Q: What is the target, and where does the binder sit?

A: The target is ATP synthase subunit delta from Erysipelothrix, possibly just one domain of it. The binder, a nanobody, covers a site made of helices, strands and a short stretch of loop. All structures and effects here are computed by comparing modelled interfaces, not measured.

Q: Here is the target: MLMIISTKVYAEALYQVGVETRKPLEFYEALQTFQEFLNDEEFNRIMVATFLDQNALTPVWNELGKIFPQEVVKFLGMIQDAKLMSDFSRVLREYRDFLEEGKHLNVVEVTSPKVLTEDEKGQLMHNLKTRYEGVFEVAYHVDDSLINGLVVRVNHDIYDTSIKSKLDRILNQGGLENE

And the starting nanobody: QVQLQESGGGLVQAGGSLRLSCAASERTLSDYAMGWFRQGPGKEREFAAAISRAGISTYYADSVKGRFTISRDNDKNTVYLQMNSLKPDDTAVYYCAAAFSVPIRALRKREAYDYWGQGTQVTVSS

Backbone model:
């Protein structure tokens, strides 16, 4: 039995239910919240433990059901029963991958030589919204080794307008690049 | 592109309560995580509370935890900050902010937010 197949199969199943019920991003939010709960050391021990009676977790599922969709609570129970809770960060990553493939979510990383102004951020996001469908998760990074320009990663696409990148391309190609 | 308008500020005695509202006209706030920040006299703008797009996750600064409650009503396109047990130290201009959704821990940071309101004054007298 391959464990890699098990986590991805679970993530895909939840994604399909999310699409069918028109709630794939709500499910994602619940999974992200559960991952934050798992960052608490004591809660993690309880959820990862393989020796607990399954009925011992009923109060946990009941409390989660007050804030999570029922489909996600059922899913978390299935992950626990399958002994995959120690791999939950992989399950979350795999679910996010399905969101990206389905164009529900765009993961954006912006690297700039200095902190971007609010106007610069607004213009960047406006441009991205004209090119991409779905919602955005955006992280901003500063890398002062950039001479000028931005490096923007959207999902698997890279838009690199830095002078450093242009110089690197010239040196690697042995010639000048027209821009 | 998102225009945010705070309301509900004013003067209140210590121990009292206020409810702040943040609304956007003609834009759907349900696409955004939302936060409240505050700037007291002579201080930098600091994080107070945040709520995720669907409202499943909330975060609070330690200084307001247990006293403030952030909530949202996506049908009314509005985010709320219920402030109870107010202290003079809570005196500040309170700002509503919207983000395209970032990693959940980043919502505490000012840099995660793309749009800001104009602010509403809250004054807590002793």

How do they meet?

A: With each chain numbered sequentially, not by an antibody scheme, the binder's CDR2 lies against the acidic helix around target E29. CDR3 reaches target M125 and K129 and the strand around V138.

Q: The first round is S101F/V102L. Is this variant predicted to bind worse than the start?

A: Yes, worse. Originally, binder S101 pairs its backbone with target V138, and binder V102 rests against that same residue. The variant cannot be placed reliably. Larger side chains may crowd the strand, though neither mutation can be singled out.

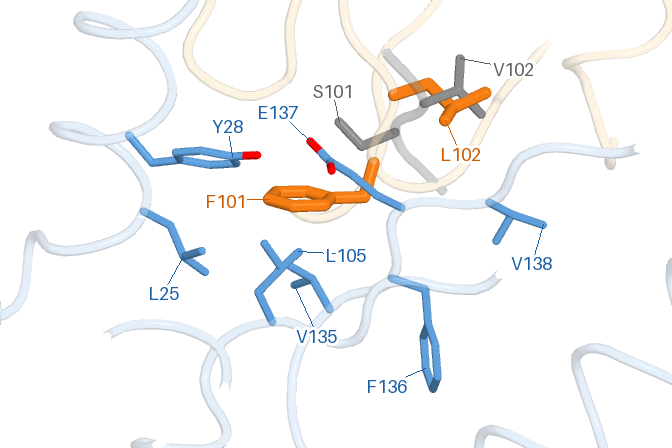
S101F/V102L laid onto the earlier pose, with old side chains gray, new ones orange and target residues, including V135 to V138, blue. The close-ups each come from a single predicted structure, whose polar contacts are dashed; a bond that most other predictions lack is treated as absent in the text.

Q: Explain what A54F does to predicted binding.

A: It greatly enhances it, giving the best design so far. Alanine offers only a backbone hydrogen bond to target E29. Phenylalanine keeps that and lies against target L25, E26 and E29. Covering this helix surface apparently outweighs losing the salt bridge from binder R105 to target E36.

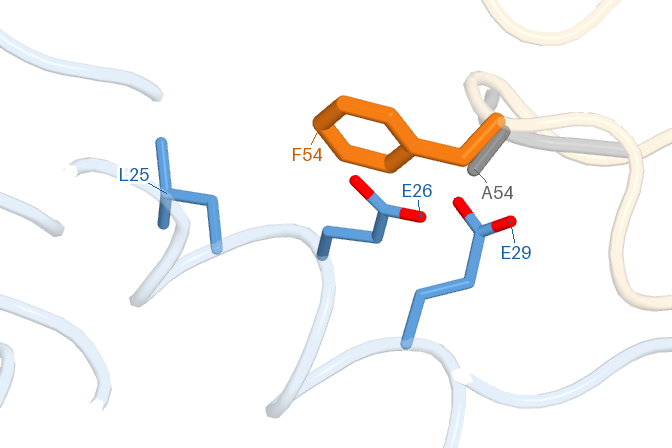
A54F beside target L25, E26 and E29.

Q: With A54F carried forward, describe the change in predicted affinity from F100A/I104V.

A: It rises, and both mutations are kept. The ring at 100 lay against target K129 and F136, whereas alanine just grazes M125 and K129. Valine at 104 keeps target Q32 but leaves T33, and binder R110 gains a salt bridge to target E118. Smaller side chains may let CDR3 settle better, but their separate shares are unknown.

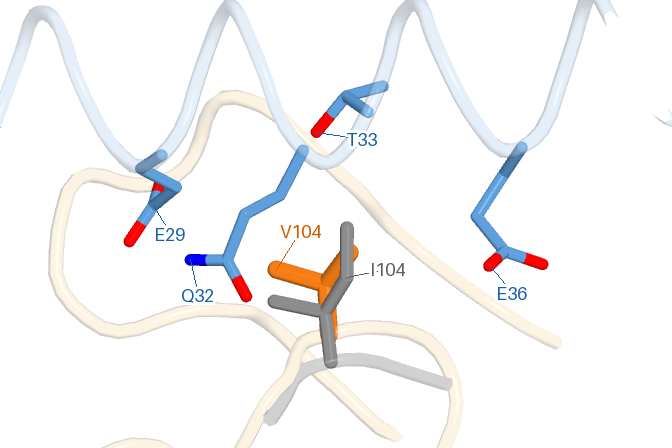
I104V with target E29, Q32, T33 and E36.

Q: What is the predicted binding consequence of S57Q/R105K?

A: None. Glutamine keeps serine's hydrogen bond to target T33 and adds one to E36, but lysine loses arginine's contact with E36, and the bridge to target E118 goes. Gains and losses may cancel, and the pair is dropped.

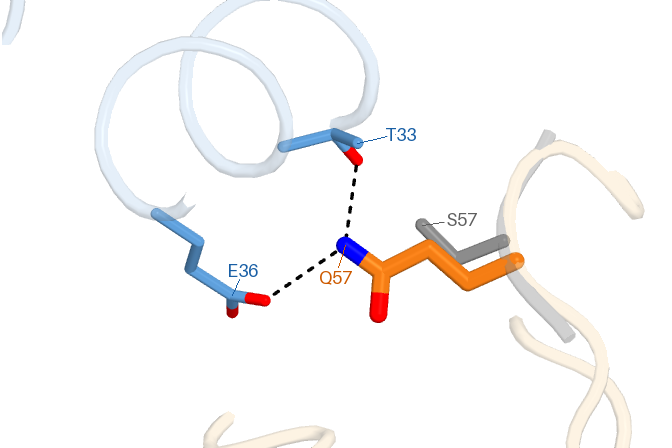
S57Q with target T33 and E36.

Q: Is F54S expected to bind worse than the best design so far?

A: Yes, far worse. Without the ring against target L25, E26 and E29, no dependable pose emerges. Small, polar serine presumably cannot cover that patch, which fits phenylalanine's advantage over alanine.

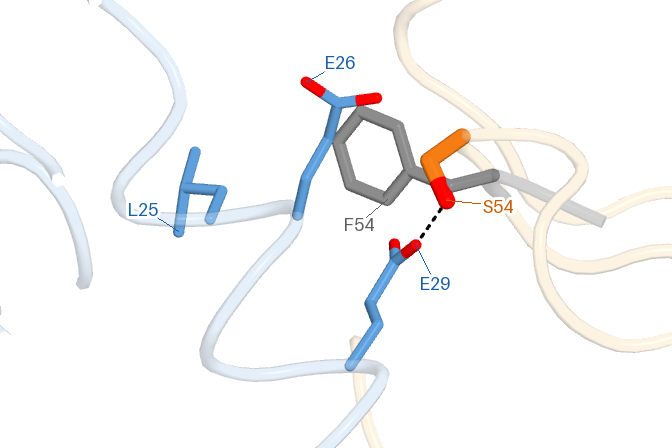
F54S beside target L25, E26 and E29.

Q: What does I56L/S101L do to modelled binding?

A: It impairs it. Leucine at 56 keeps target E29 and A30 but loses isoleucine's contacts with T33 and F68. Binder S101, which by now hydrogen-bonds to the backbone of target F136, becomes a leucine that hardly reaches it. Either loss could matter.

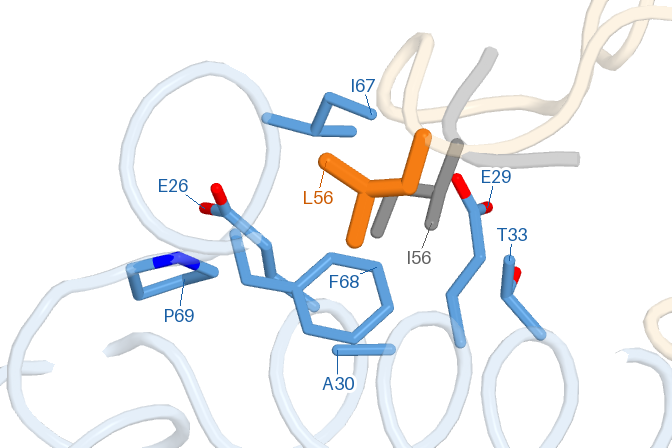
I56L among target E29, A30, T33 and F68.

Q: How does predicted affinity change with I56M/D114G?

A: It holds steady, so neither is kept. Methionine retains isoleucine's contacts and adds target E26 and P69. Glycine gives up aspartate's light touch on target M125 and Y140, and contacts with target E118 and K121 disappear elsewhere. Broader CDR2 packing may offset those losses.

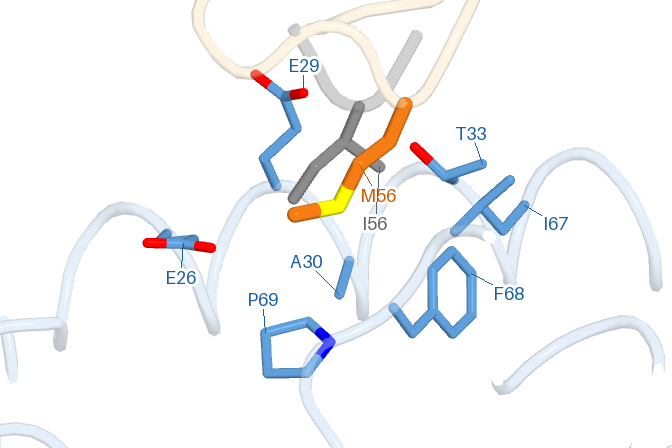
I56M among target E26, E29, T33, F68 and P69.

Q: What effect is S101Y predicted to have on binding?

A: None. Tyrosine trades serine's hydrogen bond to the target F136 backbone for packing against target Y28, L105, V135 and F136, while contacts with E118 and K121 again go. A large ring seems to fit without a net benefit, and serine stays.

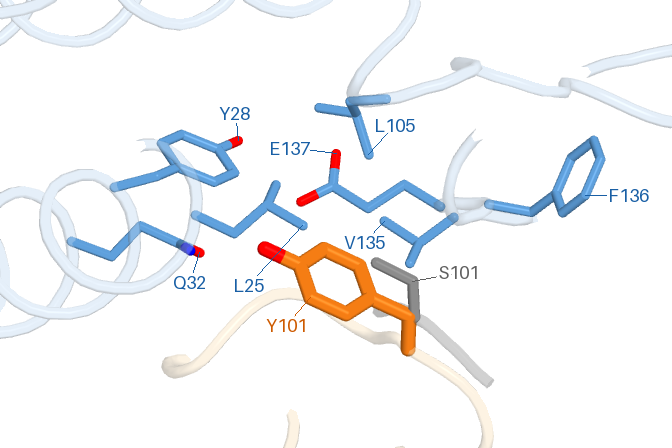
S101Y with target Y28, L105, V135 and F136.

Q: Is I56V/D114S predicted to bind worse than the best design so far?

A: Yes, much worse, and the binder adopts a different pose. Valine loses target T33 while picking up E26, and serine lacks aspartate's faint contacts with target M125 and Y140. These modest local changes do not readily explain so large a decline.

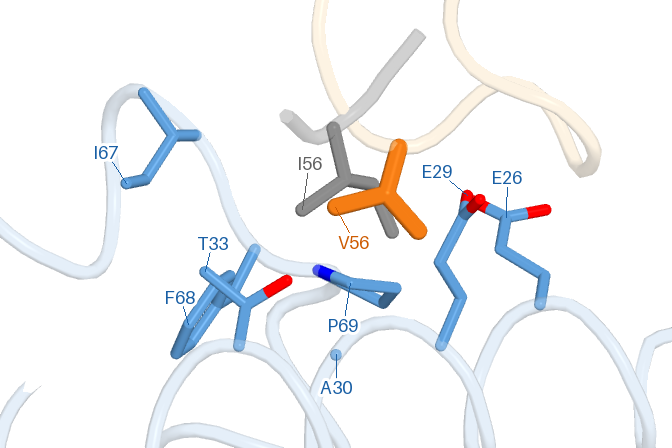
I56V among target E26, E29, A30, T33 and F68.

Q: Explain how I56N/Y115V affects computed binding.

A: It severely impairs it. In a different pose, asparagine at 56 touches only target L25, abandoning isoleucine's place among E29, A30, T33 and F68. Valine loses tyrosine's slight contact with target K129. A polar amide may suit isoleucine's niche poorly, though this round does not isolate it.

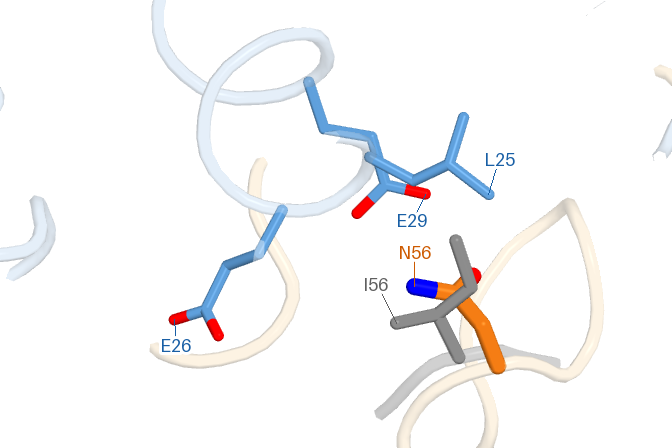
I56N near target L25, E26 and E29, with the old binder laid onto the new pose.

Q: Describe the change in predicted affinity from Y115W.

A: It holds steady, and tyrosine stays. Either ring only brushes target K129, so the larger one seems to add little. Binder R27 comes near the like charge of that lysine, and binder E111 loses its backbone hydrogen bond to target K121, without evident cost.

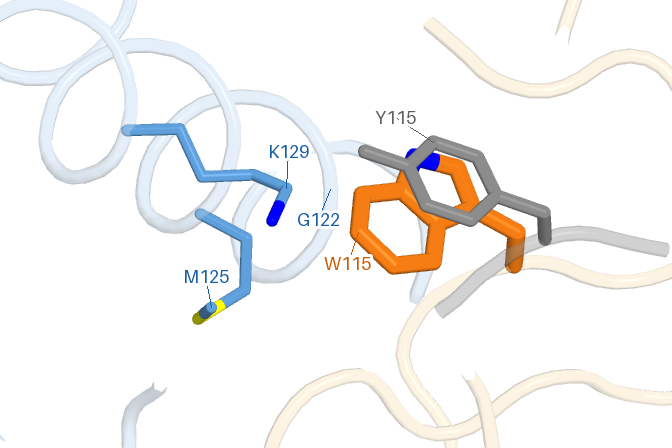
Y115W with target G122, M125 and K129.

Q: Briefly, what is the predicted binding consequence of S52N/S101Y?

A: Steep decline. Binder S52 and S101 hydrogen-bond to target E29 and F136 respectively, and replacing both leaves no trustworthy pose. Since S101Y alone is neutral, suspicion falls on S52N or on the combination.

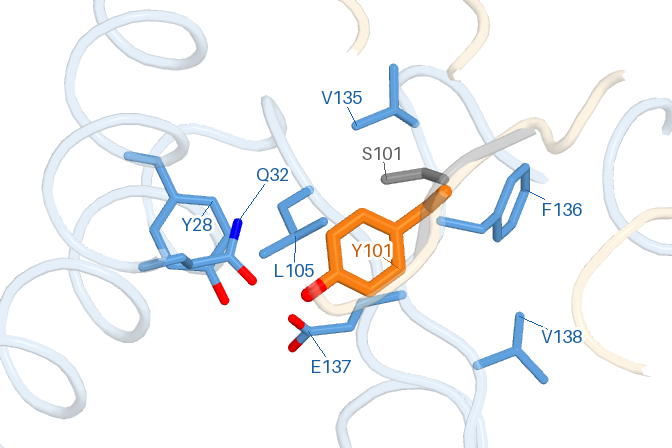
S101Y laid onto the earlier pose, near target Y28, L105 and V135 to V138.

Q: Is I56N/E111W modelled as a weaker binder than the best design so far?

A: Yes, far weaker. The pose shifts, and asparagine adds a hydrogen bond to target E29 but loses T33. Tryptophan replaces a backbone hydrogen bond to target K121 with packing against E118, K121, M125 and Y140, while binder R110 and W116 lose target E118. Those losses, or polarity at 56, may outweigh the new contacts.

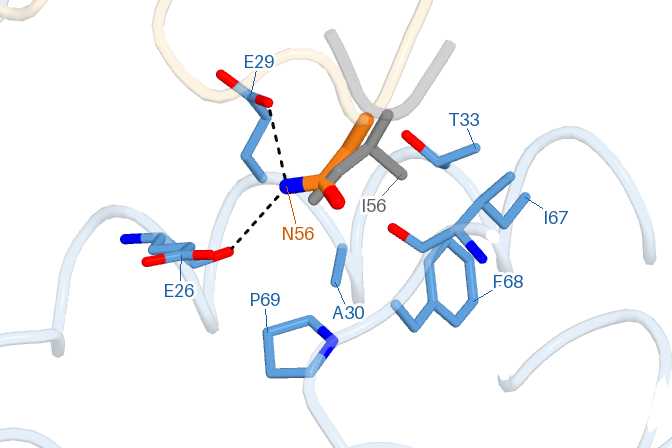
I56N among target E29, A30, T33 and F68.

Q: What does R53Y do to predicted binding?

A: It sharply impairs it. Both residues make the same backbone hydrogen bond to target E29, so their own contacts do not explain this. Elsewhere, binder I56 loses target T33 and binder R110 loses target E118. Arginine's positive charge may also suit the acidic helix.

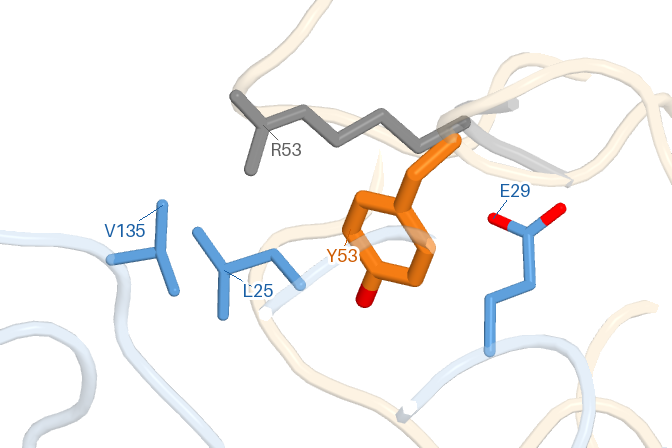
R53Y with target L25, E29 and V135.

Q: How does predicted affinity respond to Y32H/F54I?

A: It falls a long way, with no reliable placement. Binder Y32 only skims target K129, whereas binder F54 covers target L25, E26 and E29. Branched isoleucine may be a poor substitute for that flat ring, although the histidine could contribute.

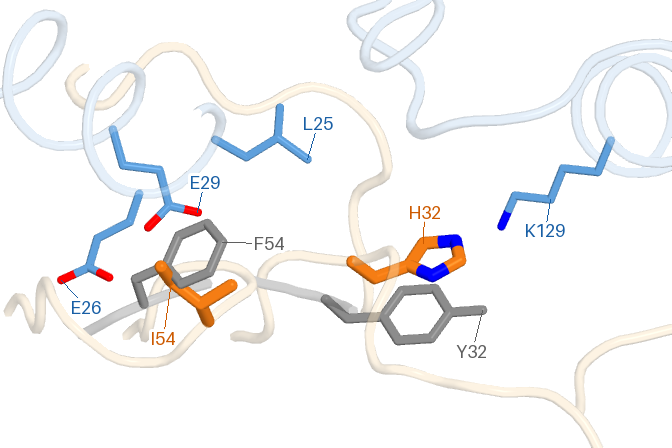
F54I and Y32H with target L25, E26, E29 and K129.

Q: Sum up the predicted binding consequence of A33G/P103D.

A: Large improvement, making this the best design so far. Neither residue at binder position 33 steadily touches the target. Aspartate at 103, like proline, lies against target E137, now putting like charges together, so direct contacts do not explain the gain. The pair may let the loops rearrange: binder S101 gains packing and a hydrogen bond to the backbone of target V138, and binder framework residue R45 forms a salt bridge with target E118.

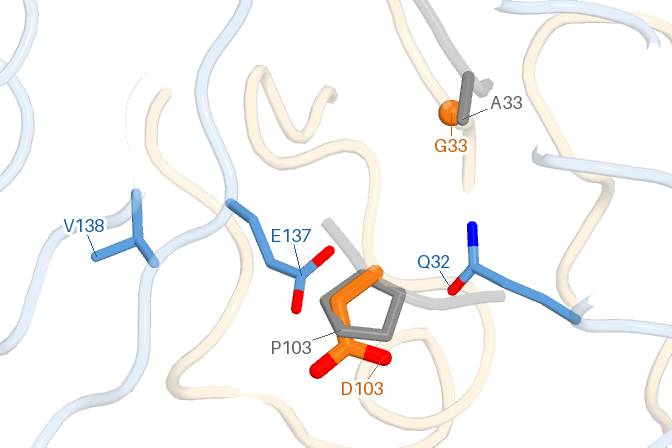
P103D and A33G with target Q32, E137 and V138.

Q: With that pair carried forward, is S57L predicted to bind worse?

A: No, they are comparable, and serine stays. Leucine swaps the hydrogen bond to target T33 for packing against it. Binder Y59 gains a hydrogen bond to target E36 as binder Y32 loses one to target K129. As with glutamine earlier, position 57 appears tolerant.

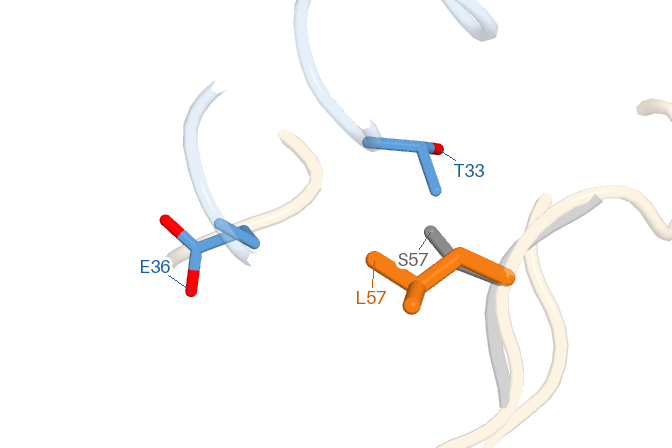
S57L with target T33 and E36.

Q: Explain what S52E does to expected binding.

A: It impairs it. Glutamate still touches target E29 but loses serine's hydrogen bond, and a backbone bond to E29 passes from binder R53 to S57. A longer, negative side chain probably sits badly beside this carboxylate.

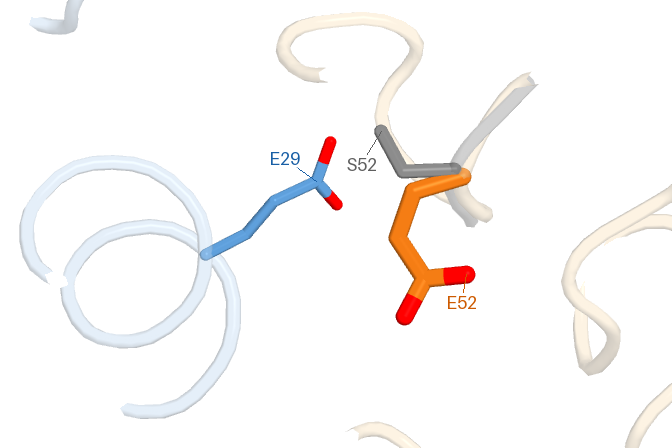
S52E beside target E29.

Q: Which design is best overall?

A: The one carrying A33G/A54F/F100A/P103D/I104V, predicted to bind far better than the start, with a confidently modelled interface. Its sequence is: QVQLQESGGGLVQAGGSLRLSCAASERTLSDYGMGWFRQGPGKEREFAAAISRFGISTYYADSVKGRFTISRDNDKNTVYLQMNSLKPDDTAVYYCAAAASVDVRALRKREAYDYWGQGTQVTVSS

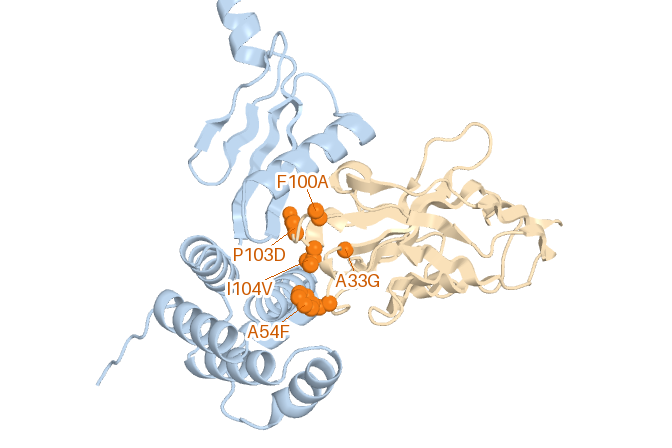
The final complex, with the target pale blue, the binder pale orange and side chains that differ from the start as orange spheres.

Q: What does this target want from a binder?

A: The predictions favor a CDR2 that surrounds target E29 with hydrogen bonds, from a small serine at 52 and the backbone of 53 to 56. They favor arginine at 53, an aromatic ring at 54 over target L25 and E26, and a hydrophobic residue at 56, isoleucine or perhaps methionine, reaching both target T33 and F68.

In CDR3, they favor small residues at 100 and 104 together, and aspartate at 103 paired with glycine at 33 in CDR1. Binder S101 and V102 hold the target strand, while binder R45 and R108 pair with target E118 and E36. Binder positions 57 and 115 allow some variation.

The predictions argue against removing the ring at 54, lengthening the side chain at 52 or putting tyrosine at 53. On the weaker evidence of paired mutations, they also discourage shorter or polar residues at 56 and enlarging 101 and 102 together.